# Fitting an antibody to a charged, helical site on a MoaD/ThiS family protein

One glutamate on the target, a MoaD/ThiS family protein from an Actinomycetales bacterium, sits cradled by the heavy chain of the starting antibody Fv. A histidine hydrogen-bonds to it, while an alanine, a tyrosine and an aspartate close in around it.

Target: MGPEQKESDVDSVTIRWFAGAREAAGATETVVERREGATARSVLAEASAGNERLGRVIEVSSLLADGSALTDRGAPLAARTLDVLPPFAGG

Starting antibody: VH: QVQLQQSAAELARPGASVKMSCKASGYTFTRHAIHWVKQRPGQGLEWIGYIDPGNGNIEYNQNFKDKTTLTADKSSSTAYMQLNSLTSEDSAVYYCARYDFEYGTEYWGQGTLVTVSA VL: DIVLTQSPASLAVSLGQRATISCRASESLQQNGVYLFNWFQQTPGQPPKLLIYGASNLASGVPARFSGSGSGTDFSLNIHPMEEDDTAMYFCQQVTLYTETFGGGTKLEIK

Here is the predicted structure of the unmutated complex.
Amino acid sequence: MGPEQKESDVDSVTIRWFAGAREAAGATETVVERREGATARSVLAEASAGNERLGRVIEVSSLLADGSALTDRGAPLAARTLDVLPPFAGG
Amino acid sequence: QVQLQQSAAELARPGASVKMSCKASGYTFTRHAIHWVKQRPGQGLEWIGYIDPGNGNIEYNQNFKDKTTLTADKSSSTAYMQLNSLTSEDSAVYYCARYDFEYGTEYWGQGTLVTVSA
Amino acid sequence: DIVLTQSPASLAVSLGQRATISCRASESLQQNGVYLFNWFQQTPGQPPKLLIYGASNLASGVPARFSGSGSGTDFSLNIHPMEEDDTAMYFCQQVTLYTETFGGGTKLEIK
Repeated sequence: MGPEQKESDVDSVTIRWFAGAREAAGATETVVERREGATARSVLAEASAGNERLGRVIEVSSLLADGSALTDRGAPLAARTLDVLPPFAGG
Repeated sequence: QVQLQQSAAELARPGASVKMSCKASGYTFTRHAIHWVKQRPGQGLEWIGYIDPGNGNIEYNQNFKDKTTLTADKSSSTAYMQLNSLTSEDSAVYYCARYDFEYGTEYWGQGTLVTVSA
Repeated sequence: DIVLTQSPASLAVSLGQRATISCRASESLQQNGVYLFNWFQQTPGQPPKLLIYGASNLASGVPARFSGSGSGTDFSLNIHPMEEDDTAMYFCQQVTLYTETFGGGTKLEIK
């Protein structure tokens, strides 16, 4: 048995979709490659490309970056995980 | 560069139908919704709806649901809007616009003028 | 239904002065502090041009003399200093999960 081949150094962000965001995304999570200069805004734009319903849910959602509240979506994103938390459904 | 080229002006009679086109270029057509907006002469803007060309999802303003049909052809990167049962109230310029997650409807076509007269 | 009420319907402003356009929404979307609210400029015979997105963010290529502010139901577009090229119609827009609504428009002219 030879040694396991080393994984690529591809840097990525895992987006976890909750509640209505999960329904709109059609998945529990999406993995996006981290490009130079990545922000929450750019990562979420890539993940919702071609899905305007998901894009709109993202606009009204709270974000957690590695479990911490994220309020500046335009700041450089260092987190490995981004949680998308839409508001509770209210009549 | 992103460009939306709309079809030529239409002159139609009441009761007829017209179908206009919006040809997209300079980007991947299936990655952005195409929105449609009505503007009557000297008046404001009315949102008609959008289509996601990649997945075929459509949302209509309820006021236009029975008036309009939105379609898209991925092979030609062209979105279409059909107006049915035309009346004088349908005389307007109709715009298509590309939705961008970060900037909303930043890119607009030049508009298609529809004139309905007896 | 959300209604956007723009005021004034028409406004004349001297060169170099401040123009302020107001837009009031009948309902608020402030659940997470994110505003789905935009401003557009339109000159005659041209399509609308995005000026402000998300209530206060300048669109690409828009001069810094344009600014947007507001929250809840009350939003404003400010232009300072007023320049000749700013003569146009201005529209506010609110985007919800399901619908989009435009204000009635404000005609801005040089006094």

That glutamate is E52. Antibody residues always carry a chain label, VH or VL, and unlabelled residues belong to the target. Numbering is sequential along each chain. All structures and effects here come from comparing computed predictions, and none is measured. Each round starts from the best design so far.

## CDR-L3 and the heavy-chain loops

Round 1 tries VL T96I, at a threonine that makes a backbone hydrogen bond to R56. The modelled interaction gets much weaker, and no reliable binding arrangement emerges. Isoleucine has the same backbone, so its extra bulk or missing hydroxyl may disturb the loop.

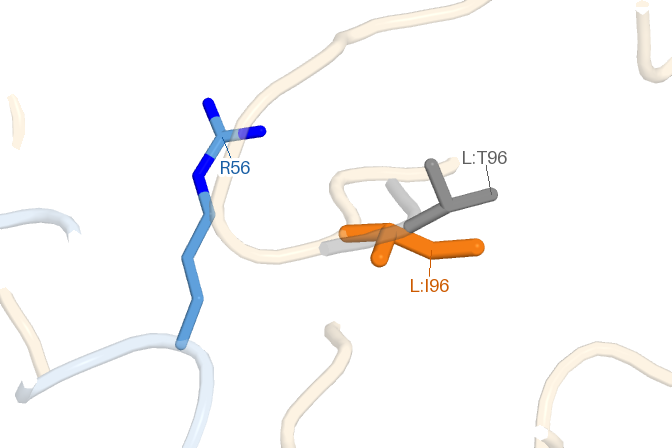
VL T96I near R56, overlaid on the earlier pose, with the old side chain gray, the new one orange and target residues blue. Throughout, dashed lines are the polar contacts of just the one model drawn; the description keeps to bonds found in a majority of the models.

In round 2, VH E102A removes a CDR-H3 glutamate that forms a salt bridge with R41. The predicted effect is strongly negative, and the antibody's placement becomes uncertain. That charge pair probably helps anchor the starting loop.

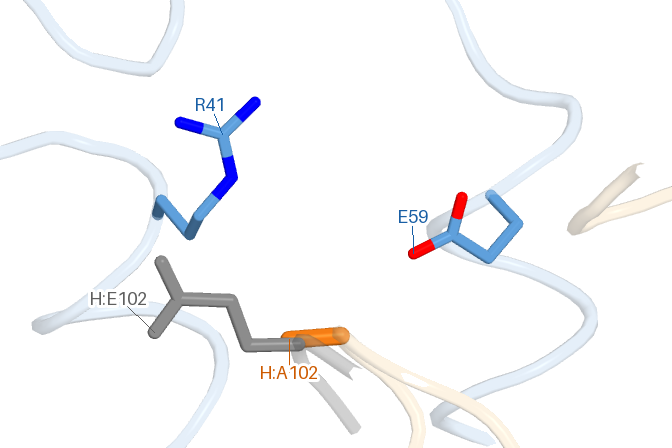
VH E102A beside R41 and E59, overlaid on the earlier pose.

Round 3, VH Y50T, shrinks a CDR-H2 tyrosine lying against E52 and R56. The modelled interaction weakens sharply, leaving no dependable pose. Threonine is likely too short to replace the ring's broad surface.

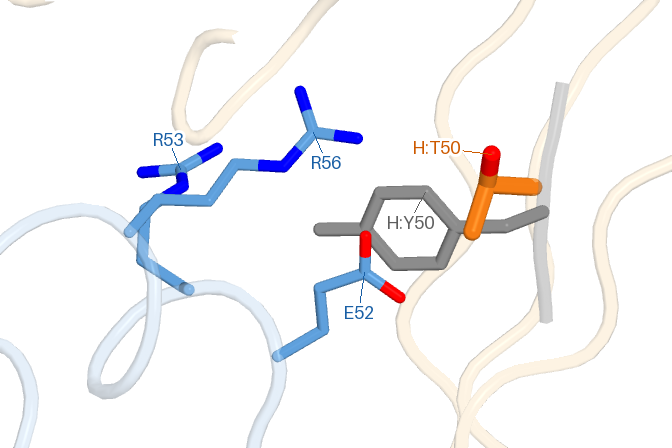
VH Y50T with E52, R53 and R56, overlaid on the earlier pose.

Round 4 makes VH Y99M, at a CDR-H3 position with no steady target contact. The predicted effect is strongly positive, and the substitution is kept. Methionine has no steady contact either, but VL T99 gains a backbone hydrogen bond to R56. The benefit seems indirect, perhaps a change in how the loops settle together.

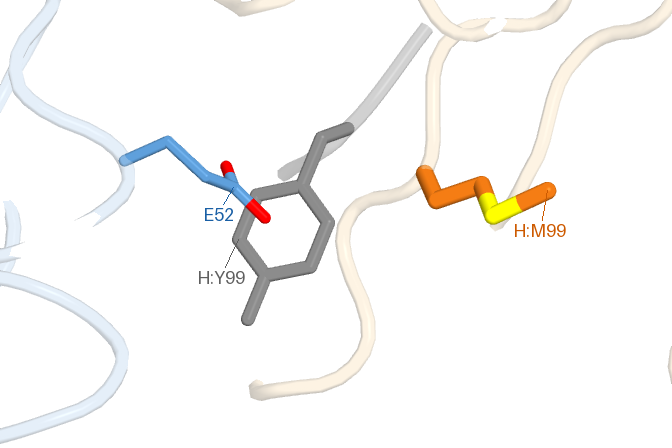
VH Y99M, shown with E52.

Round 5 tests VH E102L, where the glutamate now only grazes R41 and E59. The modelled interaction gets weaker. Leucine makes equally little contact, and although VL L36 gains packing against E59, VL T99 loses its bond to R56. That loss may outweigh the gain.

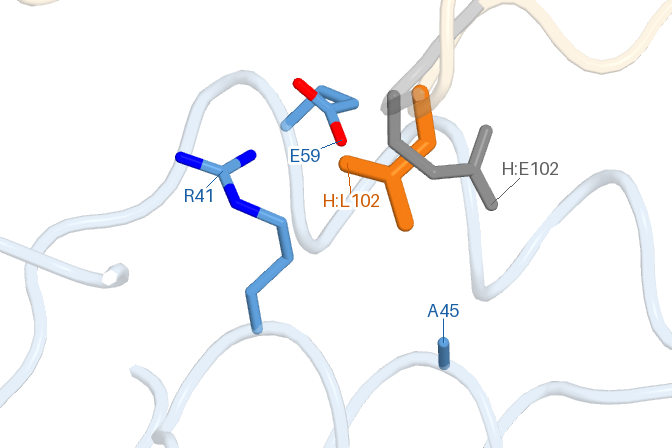
VH E102L near R41, A45 and E59.

## CDR-H1 and CDR-L3, on either side of E52

Round 6 brings VH R31V. The arginine forms a salt bridge with E46, rests against A49 and hydrogen-bonds to G50, backbone to backbone. A large negative effect is predicted. Valine preserves the A49 and G50 contacts, which points to the missing salt bridge as a cause.

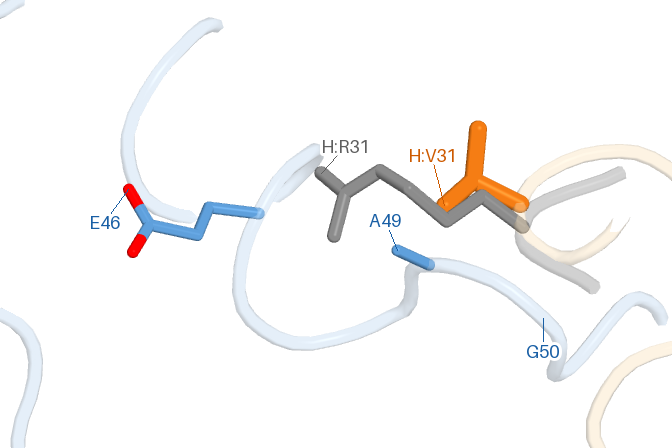
VH R31V beside E46, A49 and G50.

Round 7, VL L97F, enlarges a leucine nestled against R56 and V57. The modelled interaction becomes far weaker, and the antibody cannot be placed with confidence. A rigid ring may fit poorly where leucine sits.

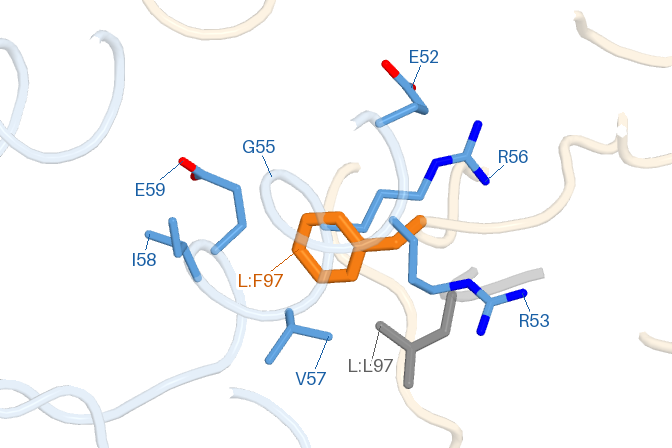
VL L97F near R53, R56 and V57, overlaid on the earlier pose.

In round 8, VH R31A trims the arginine that contacts E46, A49 and G50. The predicted effect is negative. Alanine keeps only the G50 backbone bond, while VH E102 gains packing against R41. Losing the salt bridge again seems costly, though the contacts do not clearly explain why alanine fares less badly than valine.

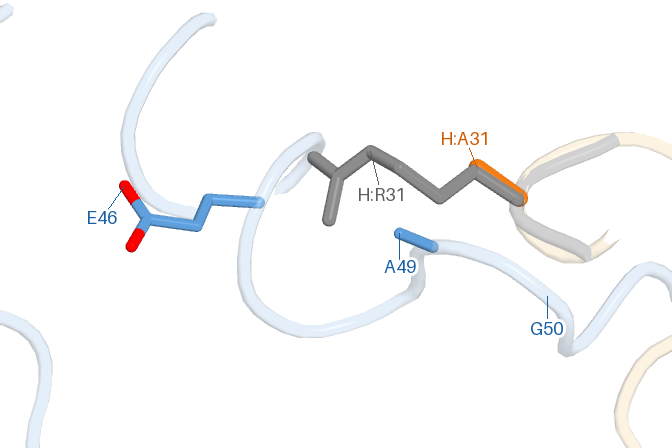
VH R31A beside E46, A49 and G50.

## CDR-H2 and its neighbours

Round 9 reverses a charge with VH D52K. The aspartate lies against N51 and E52 and hydrogen-bonds to the E52 backbone. The modelled interaction gets much weaker, with no trustworthy pose. Lysine might seem a natural partner for a glutamate, but its long side chain cannot accept a backbone hydrogen bond and may not fit.

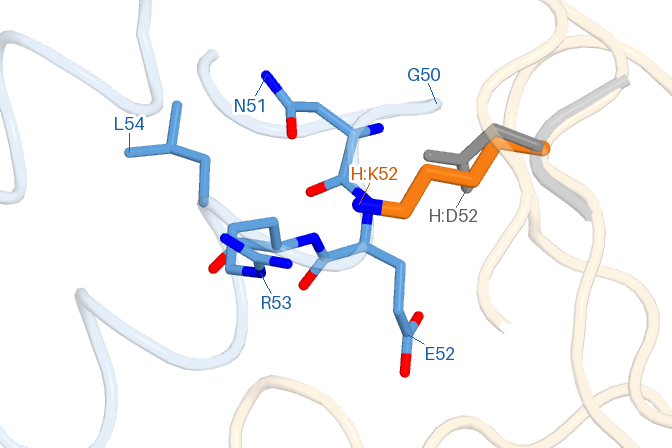
VH D52K near G50, N51 and E52, overlaid on the earlier pose.

Round 10, VH Y50R, replaces the tyrosine resting on E52. The predicted effect is strongly negative, and the docking becomes uncertain. Together with the threonine result, this suggests that the ring's shape matters more here than an opposite charge.

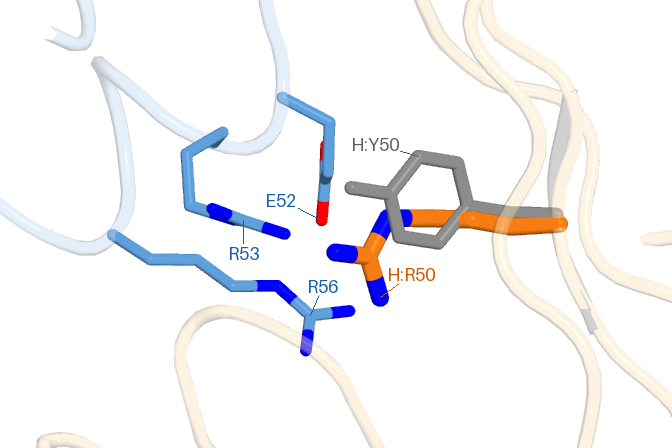
VH Y50R with E52, R53 and R56, overlaid on the earlier pose.

Round 11 tries VH D52S, shortening the aspartate that touches N51 and bonds to the E52 backbone. The modelled interaction weakens. Serine only brushes G50 and E52, though VL E100 gains packing against R56. The hydroxyl probably lacks the reach to keep the hydrogen bond.

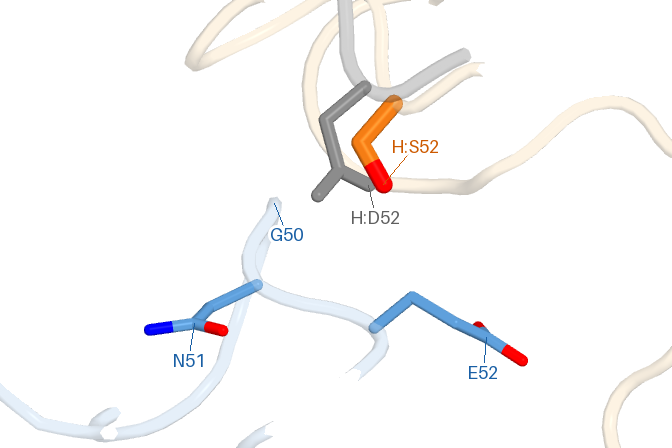
VH D52S beside G50, N51 and E52.

Round 12 combines VH Y50N, VH E102R and VL L97Y. Beforehand, the tyrosine rests on E52, the glutamate skims R41 and E59, and the leucine meets R56 and V57. The predicted effect is large and negative.

The new asparagine scarcely reaches R56, the arginine lies against E59, and the new tyrosine meets R53 and V57. VL Q31 gains contact with V60, and VL N32 bonds to S62 and the V60 backbone, but VL T99 loses its R56 bond. Removing the VH Y50 ring may contribute, although no single substitution can be blamed.

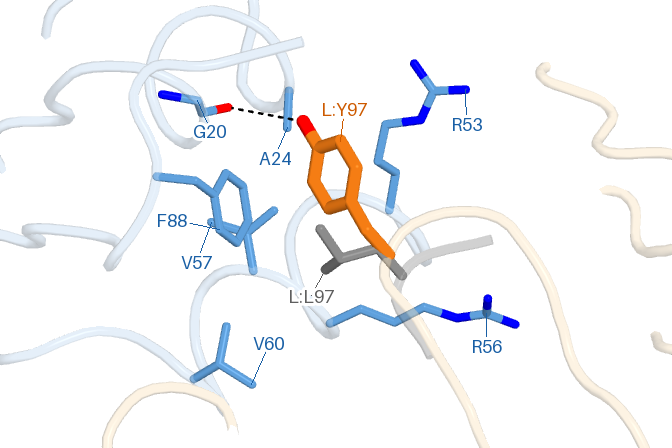
VL L97Y among R53, R56, V57 and F88.

## CDR-H3 along the target's helices

Round 13 introduces VH F101R, where phenylalanine has no lasting target contact. The modelled interaction gets stronger, and the arginine is carried forward. It sits near R56, a like charge that would ordinarily repel it. However, VL L36 gains packing against E59 and V60, and VL L97 against F88, so the benefit may come from a shift in the overall fit.

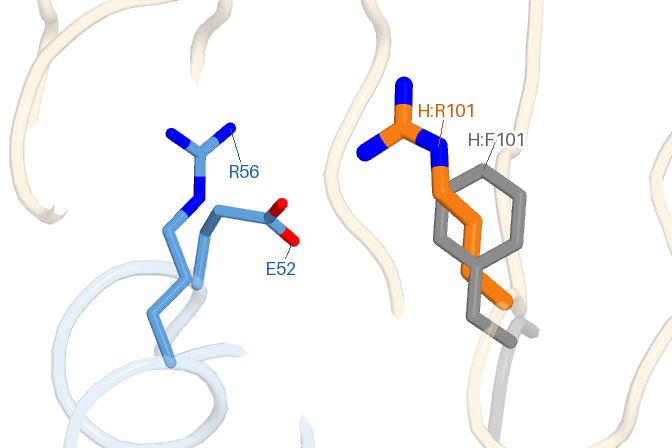
VH F101R near E52 and R56.

Round 14 combines VH E102L, VH G104Y and VL E100D. VH E102 only grazes E59, and VH G104 has no steady contact. VL E100 lies against R56 and forms a salt bridge with it, but also sits near the like-charged E52. The predicted effect is positive, and all three substitutions are kept.

VH L102 now makes a backbone hydrogen bond to R41 and settles against the hydrophobic L44, A45 and I58. VH Y104 rests on E59 and hydrogen-bonds to it. The shorter VL D100 keeps the R56 salt bridge without crowding E52. Elsewhere, VH R101 gains a salt bridge with E52 and contact with G55, while VH E59 loses its salt bridge with R53.

VH E102L alone is unfavorable in round 5, so its fit probably depends on the surrounding residues. The credit here belongs to the combination.

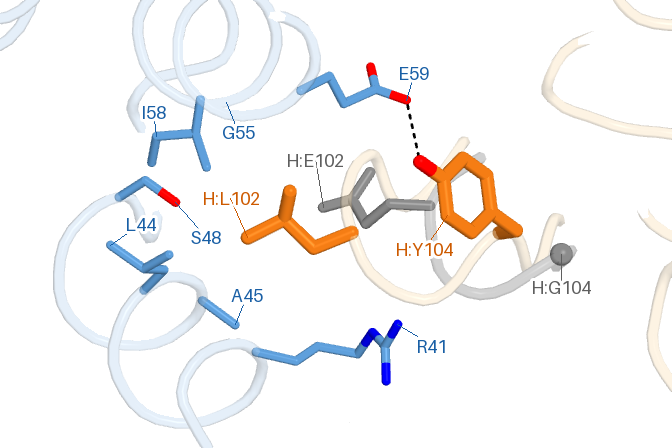
VH E102L and VH G104Y with R41, L44, A45, I58 and E59.

Round 15, VH R101F, restores phenylalanine in place of the arginine that pairs with E52, touches G55 and sits near R56. The result is a weaker modelled interaction. The ring lies against E52 and R56 but offers no salt bridge, and VH L102 loses contact with L44. The charge pair may help position the loop.

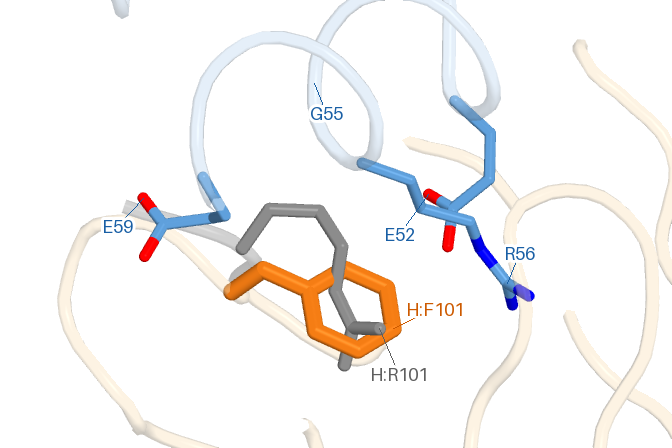
VH R101F with E52, G55 and R56.

In round 16, VH R101G removes that same side chain from its place against E52 and G55. The predicted effect is negative. Glycine makes only glancing contact with E59, and VH L102 again loses L44. Since neither bulk nor flexibility replaces arginine, its charge and reach likely matter.

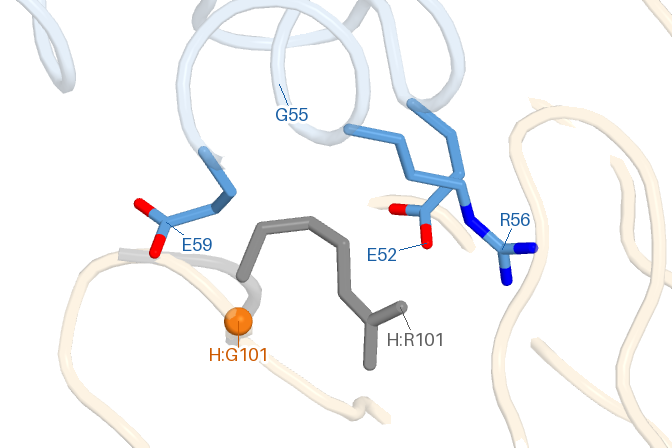
VH R101G with E52, G55, R56 and E59.

Round 17 tests VH Y103H, at a tyrosine lying against R41 and A45. The modelled interaction gets weaker. Histidine just brushes A45, VH R101 loses G55, and VH L102 loses L44 and I58. The larger ring appears to brace its neighbours against the target.

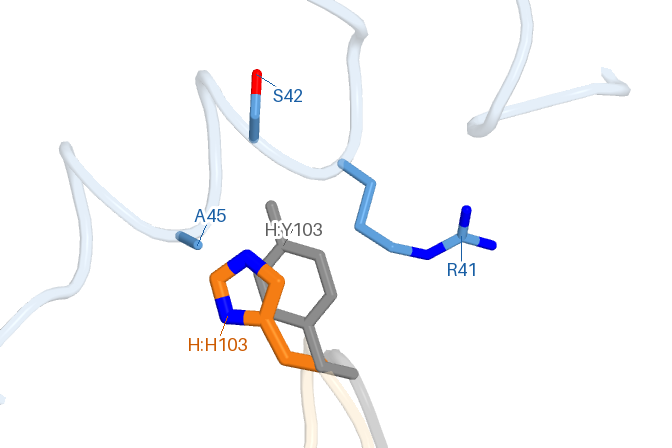
VH Y103H near R41, S42 and A45.

## The whole interface

The best design overall comes from round 14 and carries VH Y99M, VH F101R, VH E102L, VH G104Y and VL E100D. Its interface is confidently predicted, and its modelled interaction is much stronger than the starting antibody's.

Final antibody: VH: QVQLQQSAAELARPGASVKMSCKASGYTFTRHAIHWVKQRPGQGLEWIGYIDPGNGNIEYNQNFKDKTTLTADKSSSTAYMQLNSLTSEDSAVYYCARMDRLYYTEYWGQGTLVTVSA VL: DIVLTQSPASLAVSLGQRATISCRASESLQQNGVYLFNWFQQTPGQPPKLLIYGASNLASGVPARFSGSGSGTDFSLNIHPMEEDDTAMYFCQQVTLYTDTFGGGTKLEIK

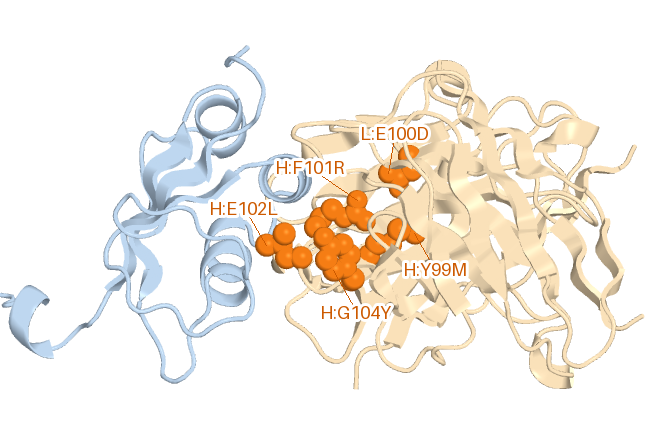
The final complex, with the target pale blue, the antibody pale orange and side chains that differ from the start as orange spheres.

The predictions favor surrounding E52 with a ring at VH Y50, a backbone-bonding aspartate at VH D52 and a positive charge at VH R101, alongside the untested hydrogen bond from VH H35. They also favor VH R31 opposite E46, and methionine over tyrosine at VH 99, despite its lack of steady contact.

Within the remodelled CDR-H3, hydrophobic VH L102 suits the patch of L44, A45 and I58, with VH Y103 against R41 and VH Y104 against E59. Around R56 and V57, the preferred design keeps backbone bonds from VL T96 and VL T99, a leucine at VL 97 and an acidic side chain at VL 100.

The predictions argue against bulkier replacements at VL 96 and VL 97, trimming the salt-bridging arginines, and shrinking the contacting tyrosines. They also disfavor positive charges at VH 50 and VH 52, where shape and hydrogen bonding seem to count for more than matching the charge of E52.